# Nanobody mutations against a Eubacteriales ubiquitin-like domain-containing protein

The target is a ubiquitin-like domain-containing protein from Eubacteriales, possibly a single domain of it.

Target sequence: MKKIIITIVKKSRDESEEIRCDIEVPTEVRTDTLTKDIVQTLEGYCKKPMKADGGTGLYLCRREKALEPEKTFAENEVRNGDIILITEN

Starting nanobody, numbered sequentially: QVQLVESGGGLVQPGGSLRLSCVDSRSLISYFDTNWYRQAPGKERELVAALTYGGGTKYADSVKGRFTISRDNAKNTVYLQMRDLKPEDTAVYYCNLTWGDVSLRGPWGQGTQVTVSS

The predicted pose of the binder on its target:
Amino acid sequence: MKKIIITIVKKSRDESEEIRCDIEVPTEVRTDTLTKDIVQTLEGYCKKPMKADGGTGLYLCRREKALEPEKTFAENEVRNGDIILITEN
Amino acid sequence: QVQLVESGGGLVQPGGSLRLSCVDSRSLISYFDTNWYRQAPGKERELVAALTYGGGTKYADSVKGRFTISRDNAKNTVYLQMRDLKPEDTAVYYCNLTWGDVSLRGPWGQGTQVTVSS
């Protein structure tokens, strides 16, 4: 299974704080499924719970596009080294 | 950023023993699964042993009965105890932290070299 390294970024609501973390992820897993693991990974990394709901999305900075949740990272054209911003409704 | 340091490798004769250490400076091992991988020259990296968040263990068939994974939360360390070492165990050994399909490790570090040779 092909894997890539990305930088996942989450900013606080007032944009005063930022969590930035490098993670290795498979490219052949659906984005909606992978997002759940990414959120859980960040909860462990920060040692505190985050809101986990269906409002969490991923935004690919290089292409200036939200990832389509039903597609894989490969289908969303995510590449090694990309910066992915976590977005919340 | 996560910083994992592997140590404890060395040169050993067949049948010998080594204990590898994976030290996590951020005290994250109690929040994640911990995995040991190895990579021999010309081969793909392979999973050797895993210790789940809940304490379960998993081993590659080639090392079952010879290797034991364990952790010491007070020292932020996961160990791989290797016994009855064989030339086929020669590789660089790496650890990482995972949750599901996500690995909380950027580029792989240097690892720790294990060489089994007479």
């Amino acid at each position: 299974m092909k894997k890539i390294i990305i930088t996942i970024v989450k900013k606080s609501r007032d944009e005063s704080e930022e969590i930035r973390c490098d993670i290795e992820v498979p490219t052949e897993v659906r984005t909606d499924t992978l997002t759940k693991d990414i959120v859980q990974t960040l909860e462990g990394y920060c040692k505190k719970p985050m809101k986990a709901d269906g409002g969490t999305g991923l935004y690919l900075c290089r292409r200036e596009k939200a990832l389509e949740p039903e597609k894989t990272f490969a289908e969303n054209e995510v590449r090694n080294g990309d910066i992915i911003l976590i977005t919340e409704n | 950023q996560v910083q994992l340091v592997e140590s404890g490798g060395g040169l050993v004769q067949p049948g010998g023993s080594l204990r590898l250490s994976c030290v996590d400076s951020r005290s994250l091992i109690s929040y994640f699964d911990t995995n040991w991988y190895r990579q021999a020259p010309g081969k793909e990296r392979e999973l050797v042993a895993a210790l789940t968040y809940g304490g379960g263990t998993k081993y590659a068939d080639s090392v079952k009965g010879r290797f034991t994974i364990s952790r010491d939360n007070a020292k932020n360390t996961v160990y791989l105890q290797m016994r009855d070492l064989k030339p086929e165990d020669t590789a660089v050994y790496y650890c990482n932290l995972t949750w599901g399909d996500v690995s909380l490790r950027g580029p792989w570090g240097q690892g720790t070299q294990v060489t089994v040779s007479s």

All structures and binding changes described here come from computational prediction, and none is measured.

## L104I

The first step mutates the binder's CDR3 residue L104, which rests against T41 and Y45 on the target's helix. Predicted affinity falls sharply, and the starting design remains the parent sequence. The variant cannot be docked reliably. Isoleucine is equally hydrophobic but branches nearer the backbone, so shape probably matters here.

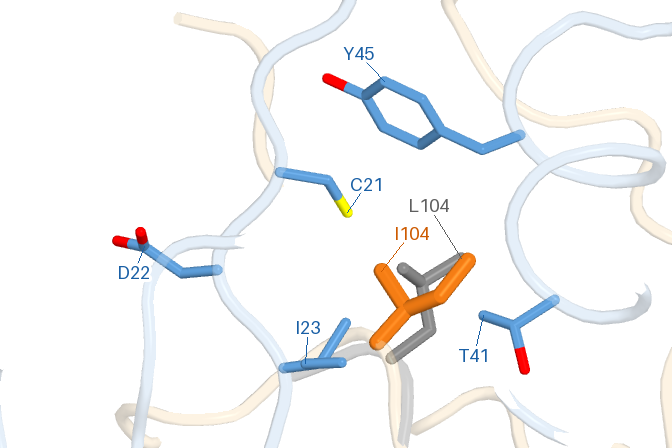
L104I near target I23, T41 and Y45, with the old side chain gray, the new one orange and target residues blue. Here and below, any dashes link polar atoms that lie close in one sampled model; the text goes by what most predictions agree on, which may be fewer bonds.

## R105K

R105 in CDR3 only grazes the target strand at D22, I23 and E24. Lysine brings a large predicted loss, with no dependable binding mode, and is dropped. Positive charge alone seems insufficient, though such light contacts do not explain the size of the effect.

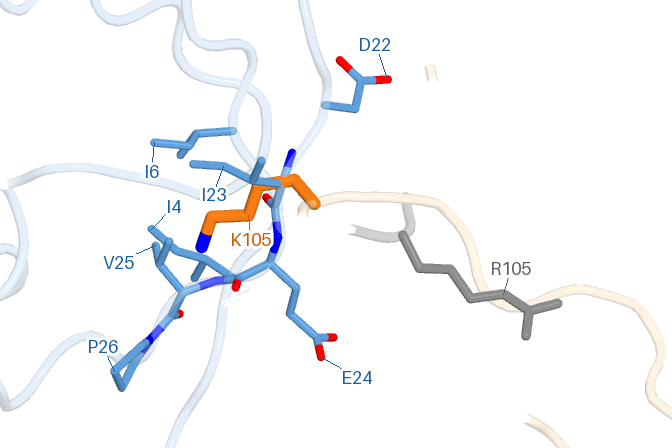
R105K overlaid on the parent's pose, near target D22, I23 and E24.

## S103G

S103 in CDR3 forms a main-chain hydrogen bond with the backbone of target E24. Glycine is computed to be strongly unfavorable, so serine stays. The complex becomes uncertain. Glycine could make the same bond, but its flexibility may unsettle the loop.

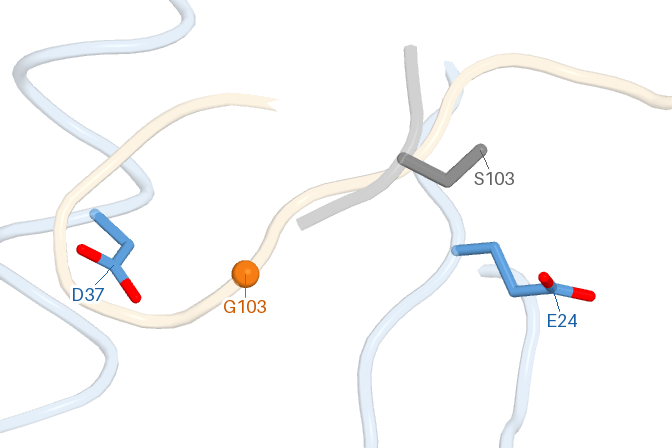
S103G overlaid on the parent's pose, with target E24 and D37.

## S27R

S27 in CDR1 brushes target K47. Arginine is expected to hurt badly and is not kept. No clear placement emerges, and repulsion between the arginine and K47 is one possible cause.

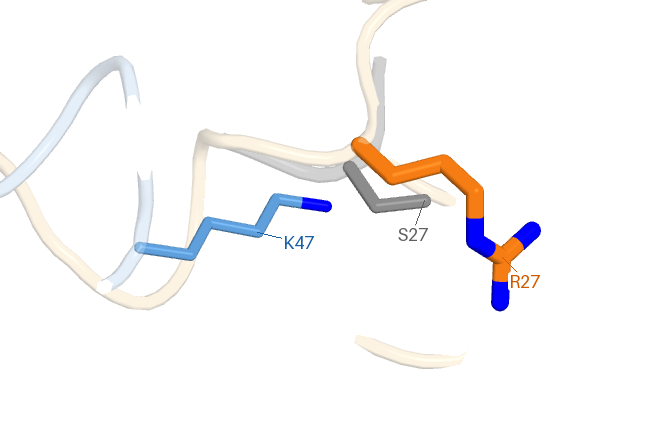
S27R overlaid on the parent's pose, beside target K47.

## S103H

This step puts histidine at S103, the backbone partner of target E24. Predicted affinity drops steeply, leaving the parent sequence unchanged. The binding mode is unresolved, perhaps because a ring is hard to accommodate where the two backbones meet.

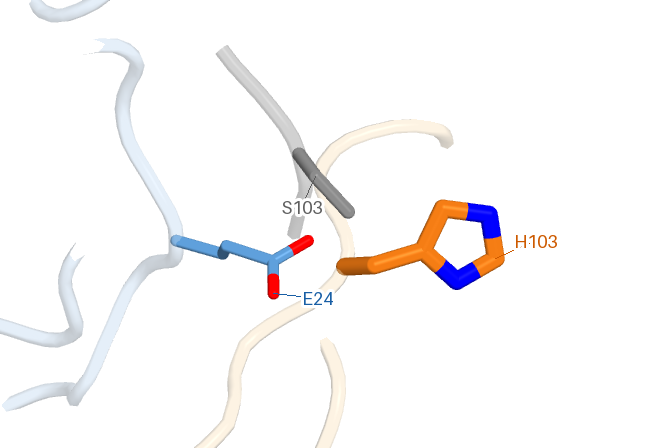
S103H beside target E24.

## S103N

Asparagine, a smaller polar residue, now replaces S103 opposite target E24. It is predicted to be highly deleterious and is discarded. The nanobody again lacks a reliable position. Taken together, the substitutions suggest that serine particularly suits the local loop conformation.

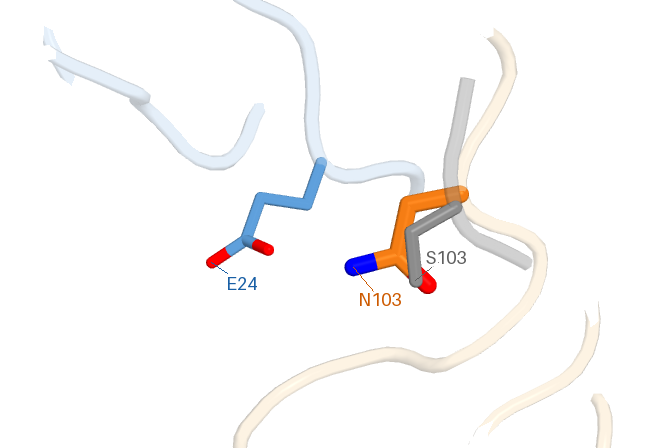
S103N overlaid on the parent's pose, beside target E24.

## V102Y

V102 in CDR3 nestles between the target's strand (I23, V25) and helix (D37, I38, T41). Tyrosine gives a large predicted loss, and valine is retained. No trustworthy complex results, probably because this groove is too tight for an aromatic ring.

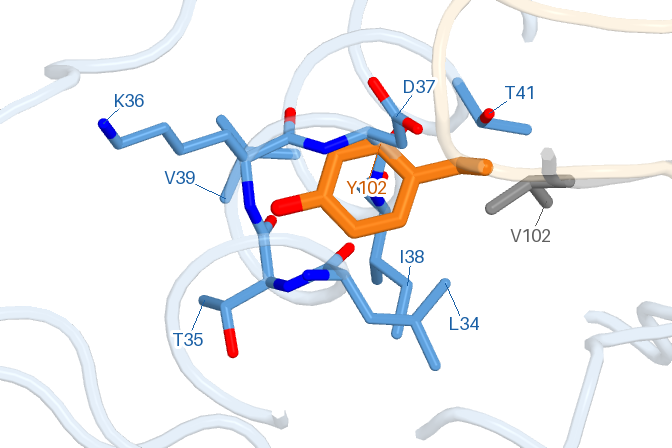
V102Y overlaid on the parent's pose, among target L34, D37, I38 and T41.

## R105Y

Tyrosine replaces R105, which lies lightly against target D22, I23 and E24. The mutation is computed to be very unfavorable and is rejected. Docking is uncertain, as with lysine. Something particular to arginine may support the loop, but the contacts do not reveal what.

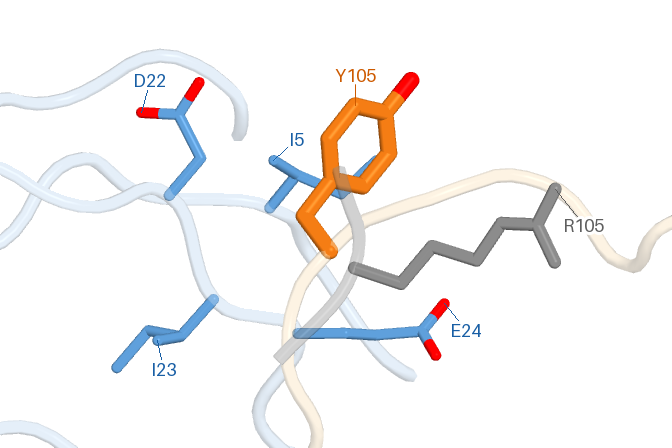
R105Y with target I5, D22, I23 and E24.

## P107F

P107 in CDR3 leans on I5 in a target strand. With phenylalanine, predicted affinity falls a long way, so proline stays. The variant has no well-defined placement. Added bulk and the loss of proline's backbone constraint could both contribute.

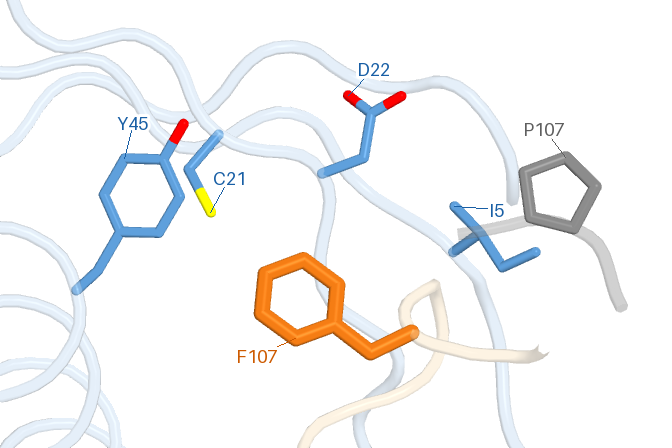
P107F overlaid on the parent's pose, near target I5, C21, D22 and Y45.

## F32G

F32 in CDR1 covers T41, G44 and Y45 on the target helix. Glycine is expected to hurt severely and is not carried forward. The complex is poorly determined. Target G44 has no side chain, leaving a flat patch that probably needs a broad residue to cover it.

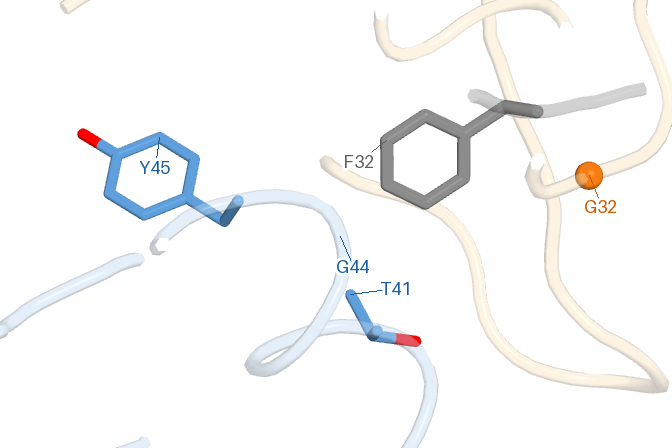
F32G with target T41, G44 and Y45.

## L104N

This step places asparagine at L104, against target T41 and Y45. The result is a large predicted loss, and the parent sequence stands. No convincing binding mode is found. Alongside L104I, this suggests that the site needs both leucine's shape and its nonpolar surface.

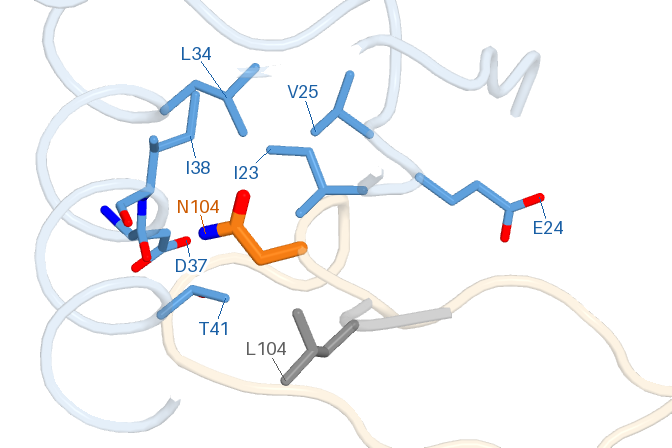
L104N overlaid on the parent's pose, near target I23, V25, I38 and T41.

## D101Y

D101 in CDR3 touches target P26 and hydrogen bonds through its backbone to target D37, whose negative charge lies close to its own. Predicted affinity rises with tyrosine, and this variant becomes the parent sequence.

Y101 keeps the P26 contact and the backbone bond while also reaching target V29, T33 and L34. The mutation probably relieves charge repulsion and covers a largely hydrophobic patch. Elsewhere, binder Q1 loses its backbone hydrogen bond to target Y45.

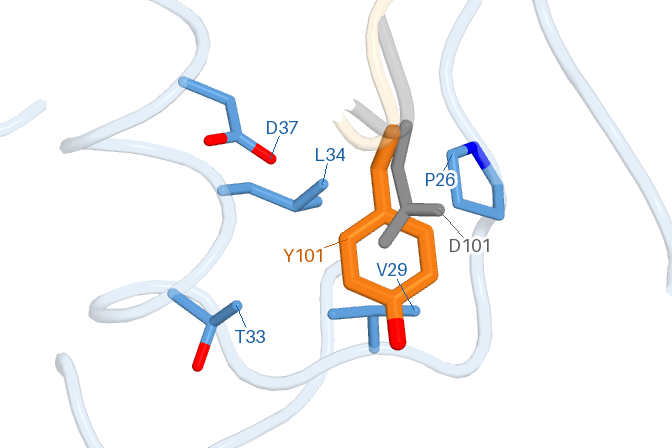
D101Y with target P26, V29, T33, L34 and D37.

## G100R

G100 in CDR3 makes only glancing contact with target D37. Arginine is predicted to be deleterious, so the parent sequence keeps only D101Y. R100 lies against D37 and forms a salt bridge, while binder R26 loses its hydrogen bond to target Y45. An exposed ion pair may not repay the cost of replacing a glycine in this loop.

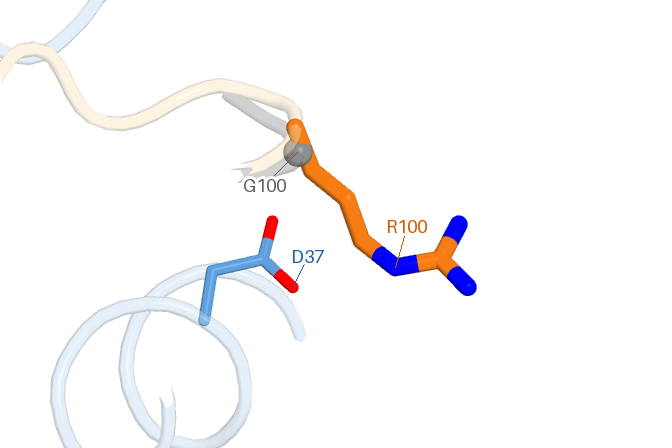
G100R beside target D37.

## F32N

Asparagine replaces F32, the ring over target T41, G44 and Y45. This is computed to be unfavorable and is set aside. N32 touches T41 and hydrogen bonds to its backbone but no longer reaches G44 or Y45. Binder R26 also loses its backbone bond to target K47. As with glycine, the missing aromatic coverage is the likely cost.

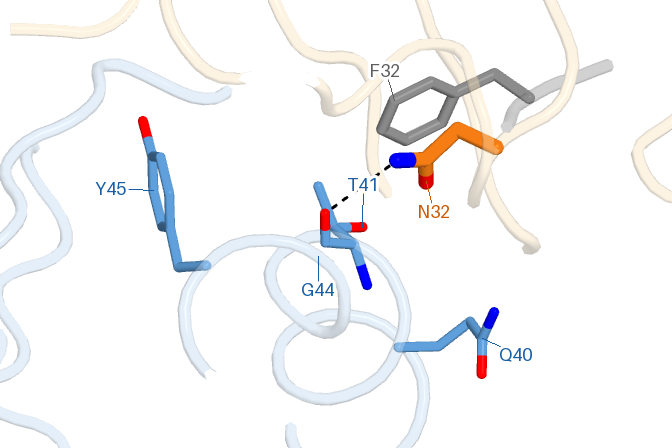
F32N with target Q40, T41, G44 and Y45.

## T34N

Binder T34 in CDR1 has no persistent contact with the target. Asparagine yields a predicted gain and joins D101Y in the parent sequence. N34 makes no lasting contact either, although binder Q1 gains a hydrogen bond to the backbone of target D22. The effect is presumably indirect, and the contacts do not establish its cause.

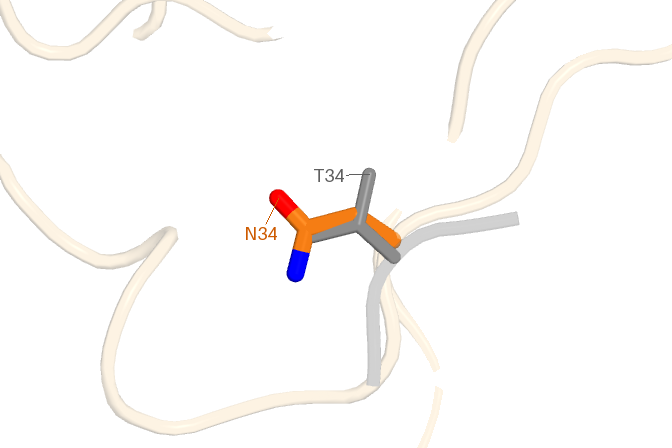
T34N, with no target residue near enough to be drawn.

## G100R with T34N present

Arginine again replaces G100, at the fringe of target D37, now in a parent sequence carrying both D101Y and T34N. Predicted affinity falls sharply, and glycine stays. The contact and salt bridge with D37 reappear. Both results fit a loop that prefers glycine, but the contacts leave the larger loss here unexplained.

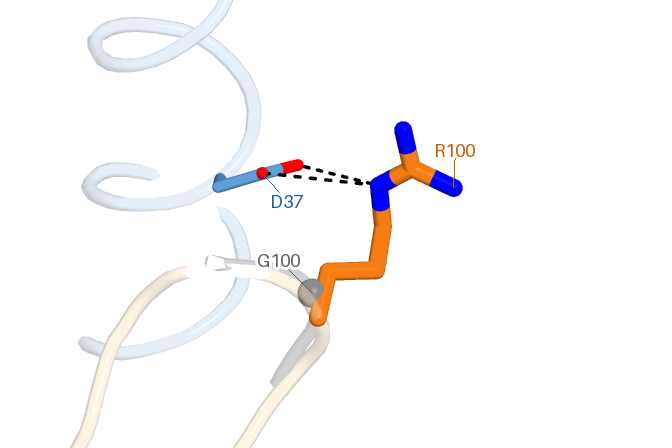
G100R beside target D37, in the T34N background.

## W99F

W99 in CDR3 lies against D37 and Q40 on the target helix. Phenylalanine is expected to hurt and is not adopted. F99 touches the same residues, while binder Q1 loses its packing against target D22. The larger tryptophan ring may cover the helix or brace the loop better.

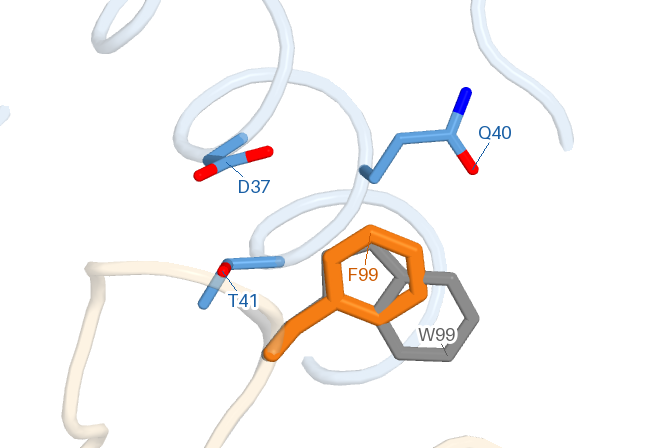
W99F with target D37, Q40 and T41.

## R26V

R26 in CDR1 rests on target Y45, hydrogen bonds to it, and makes a backbone hydrogen bond to target K47. Valine gives a predicted loss, so arginine is retained. Only the backbone bond survives, suggesting that engaging Y45 takes a long, polar side chain.

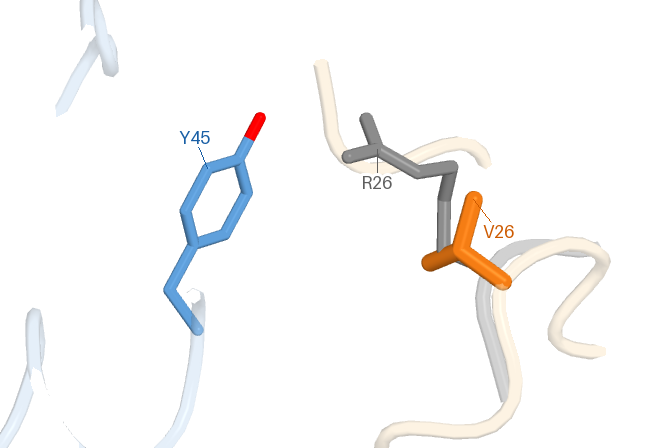
R26V beside target Y45.

## Y101G

Y101 spans target P26, V29, T33 and L34, with its backbone bonded to target D37. Glycine is predicted to be strongly deleterious, and the parent sequence keeps tyrosine. The variant cannot be placed with any certainty. Glycine also avoids aspartate's charge, so the earlier gain likely depends on the ring's packing too, although added flexibility may contribute to this loss.

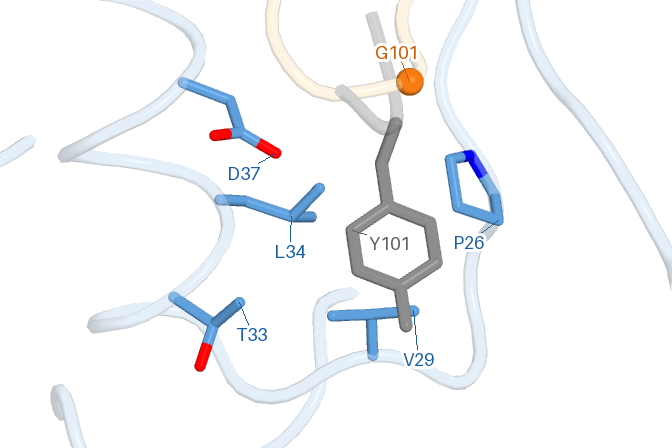
Y101G overlaid on the parent's pose, with target P26, V29, T33, L34 and D37.

## The resulting design

The best design carries T34N and D101Y. It shows a large predicted gain over the starting nanobody, and its interface is modelled with confidence.

Final sequence: QVQLVESGGGLVQPGGSLRLSCVDSRSLISYFDNNWYRQAPGKERELVAALTYGGGTKYADSVKGRFTISRDNAKNTVYLQMRDLKPEDTAVYYCNLTWGYVSLRGPWGQGTQVTVSS

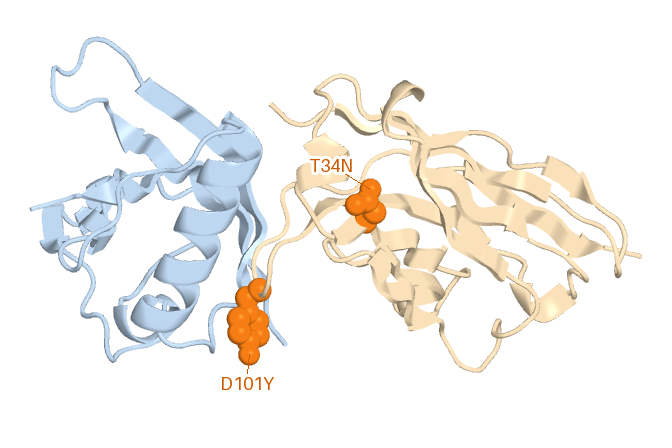
The final complex, with the target pale blue, the binder pale orange and the side chains at mutated positions 34 and 101 as orange spheres.

## What the target wants

The predictions favor a CDR3 that fits closely between the target's strand and helix. That means a compact valine at 102 in the groove, serine at 103 pairing with the backbone of target E24, and leucine at 104 against target T41 and Y45. Tyrosine at 101 suits the patch formed by target P26, V29, T33 and L34. Around this core, the binder's W99, G100, R105 and P107 are each preferred to the alternatives tried.

In CDR1, the predictions favor an aromatic ring at 32 over target G44 and a long hydrogen-bonding side chain at 26 for target Y45. Asparagine is preferred to threonine at binder position 34, for reasons that remain unclear.

They disfavor an acidic residue at 101 beside target D37, arginine at 27 near target K47, extra bulk at 102, and glycine at 32, 101 or 103. Conservative swaps such as L104I and R105K can carry large predicted losses, and a new salt bridge or hydrogen bond, as in G100R and F32N, need not raise predicted affinity.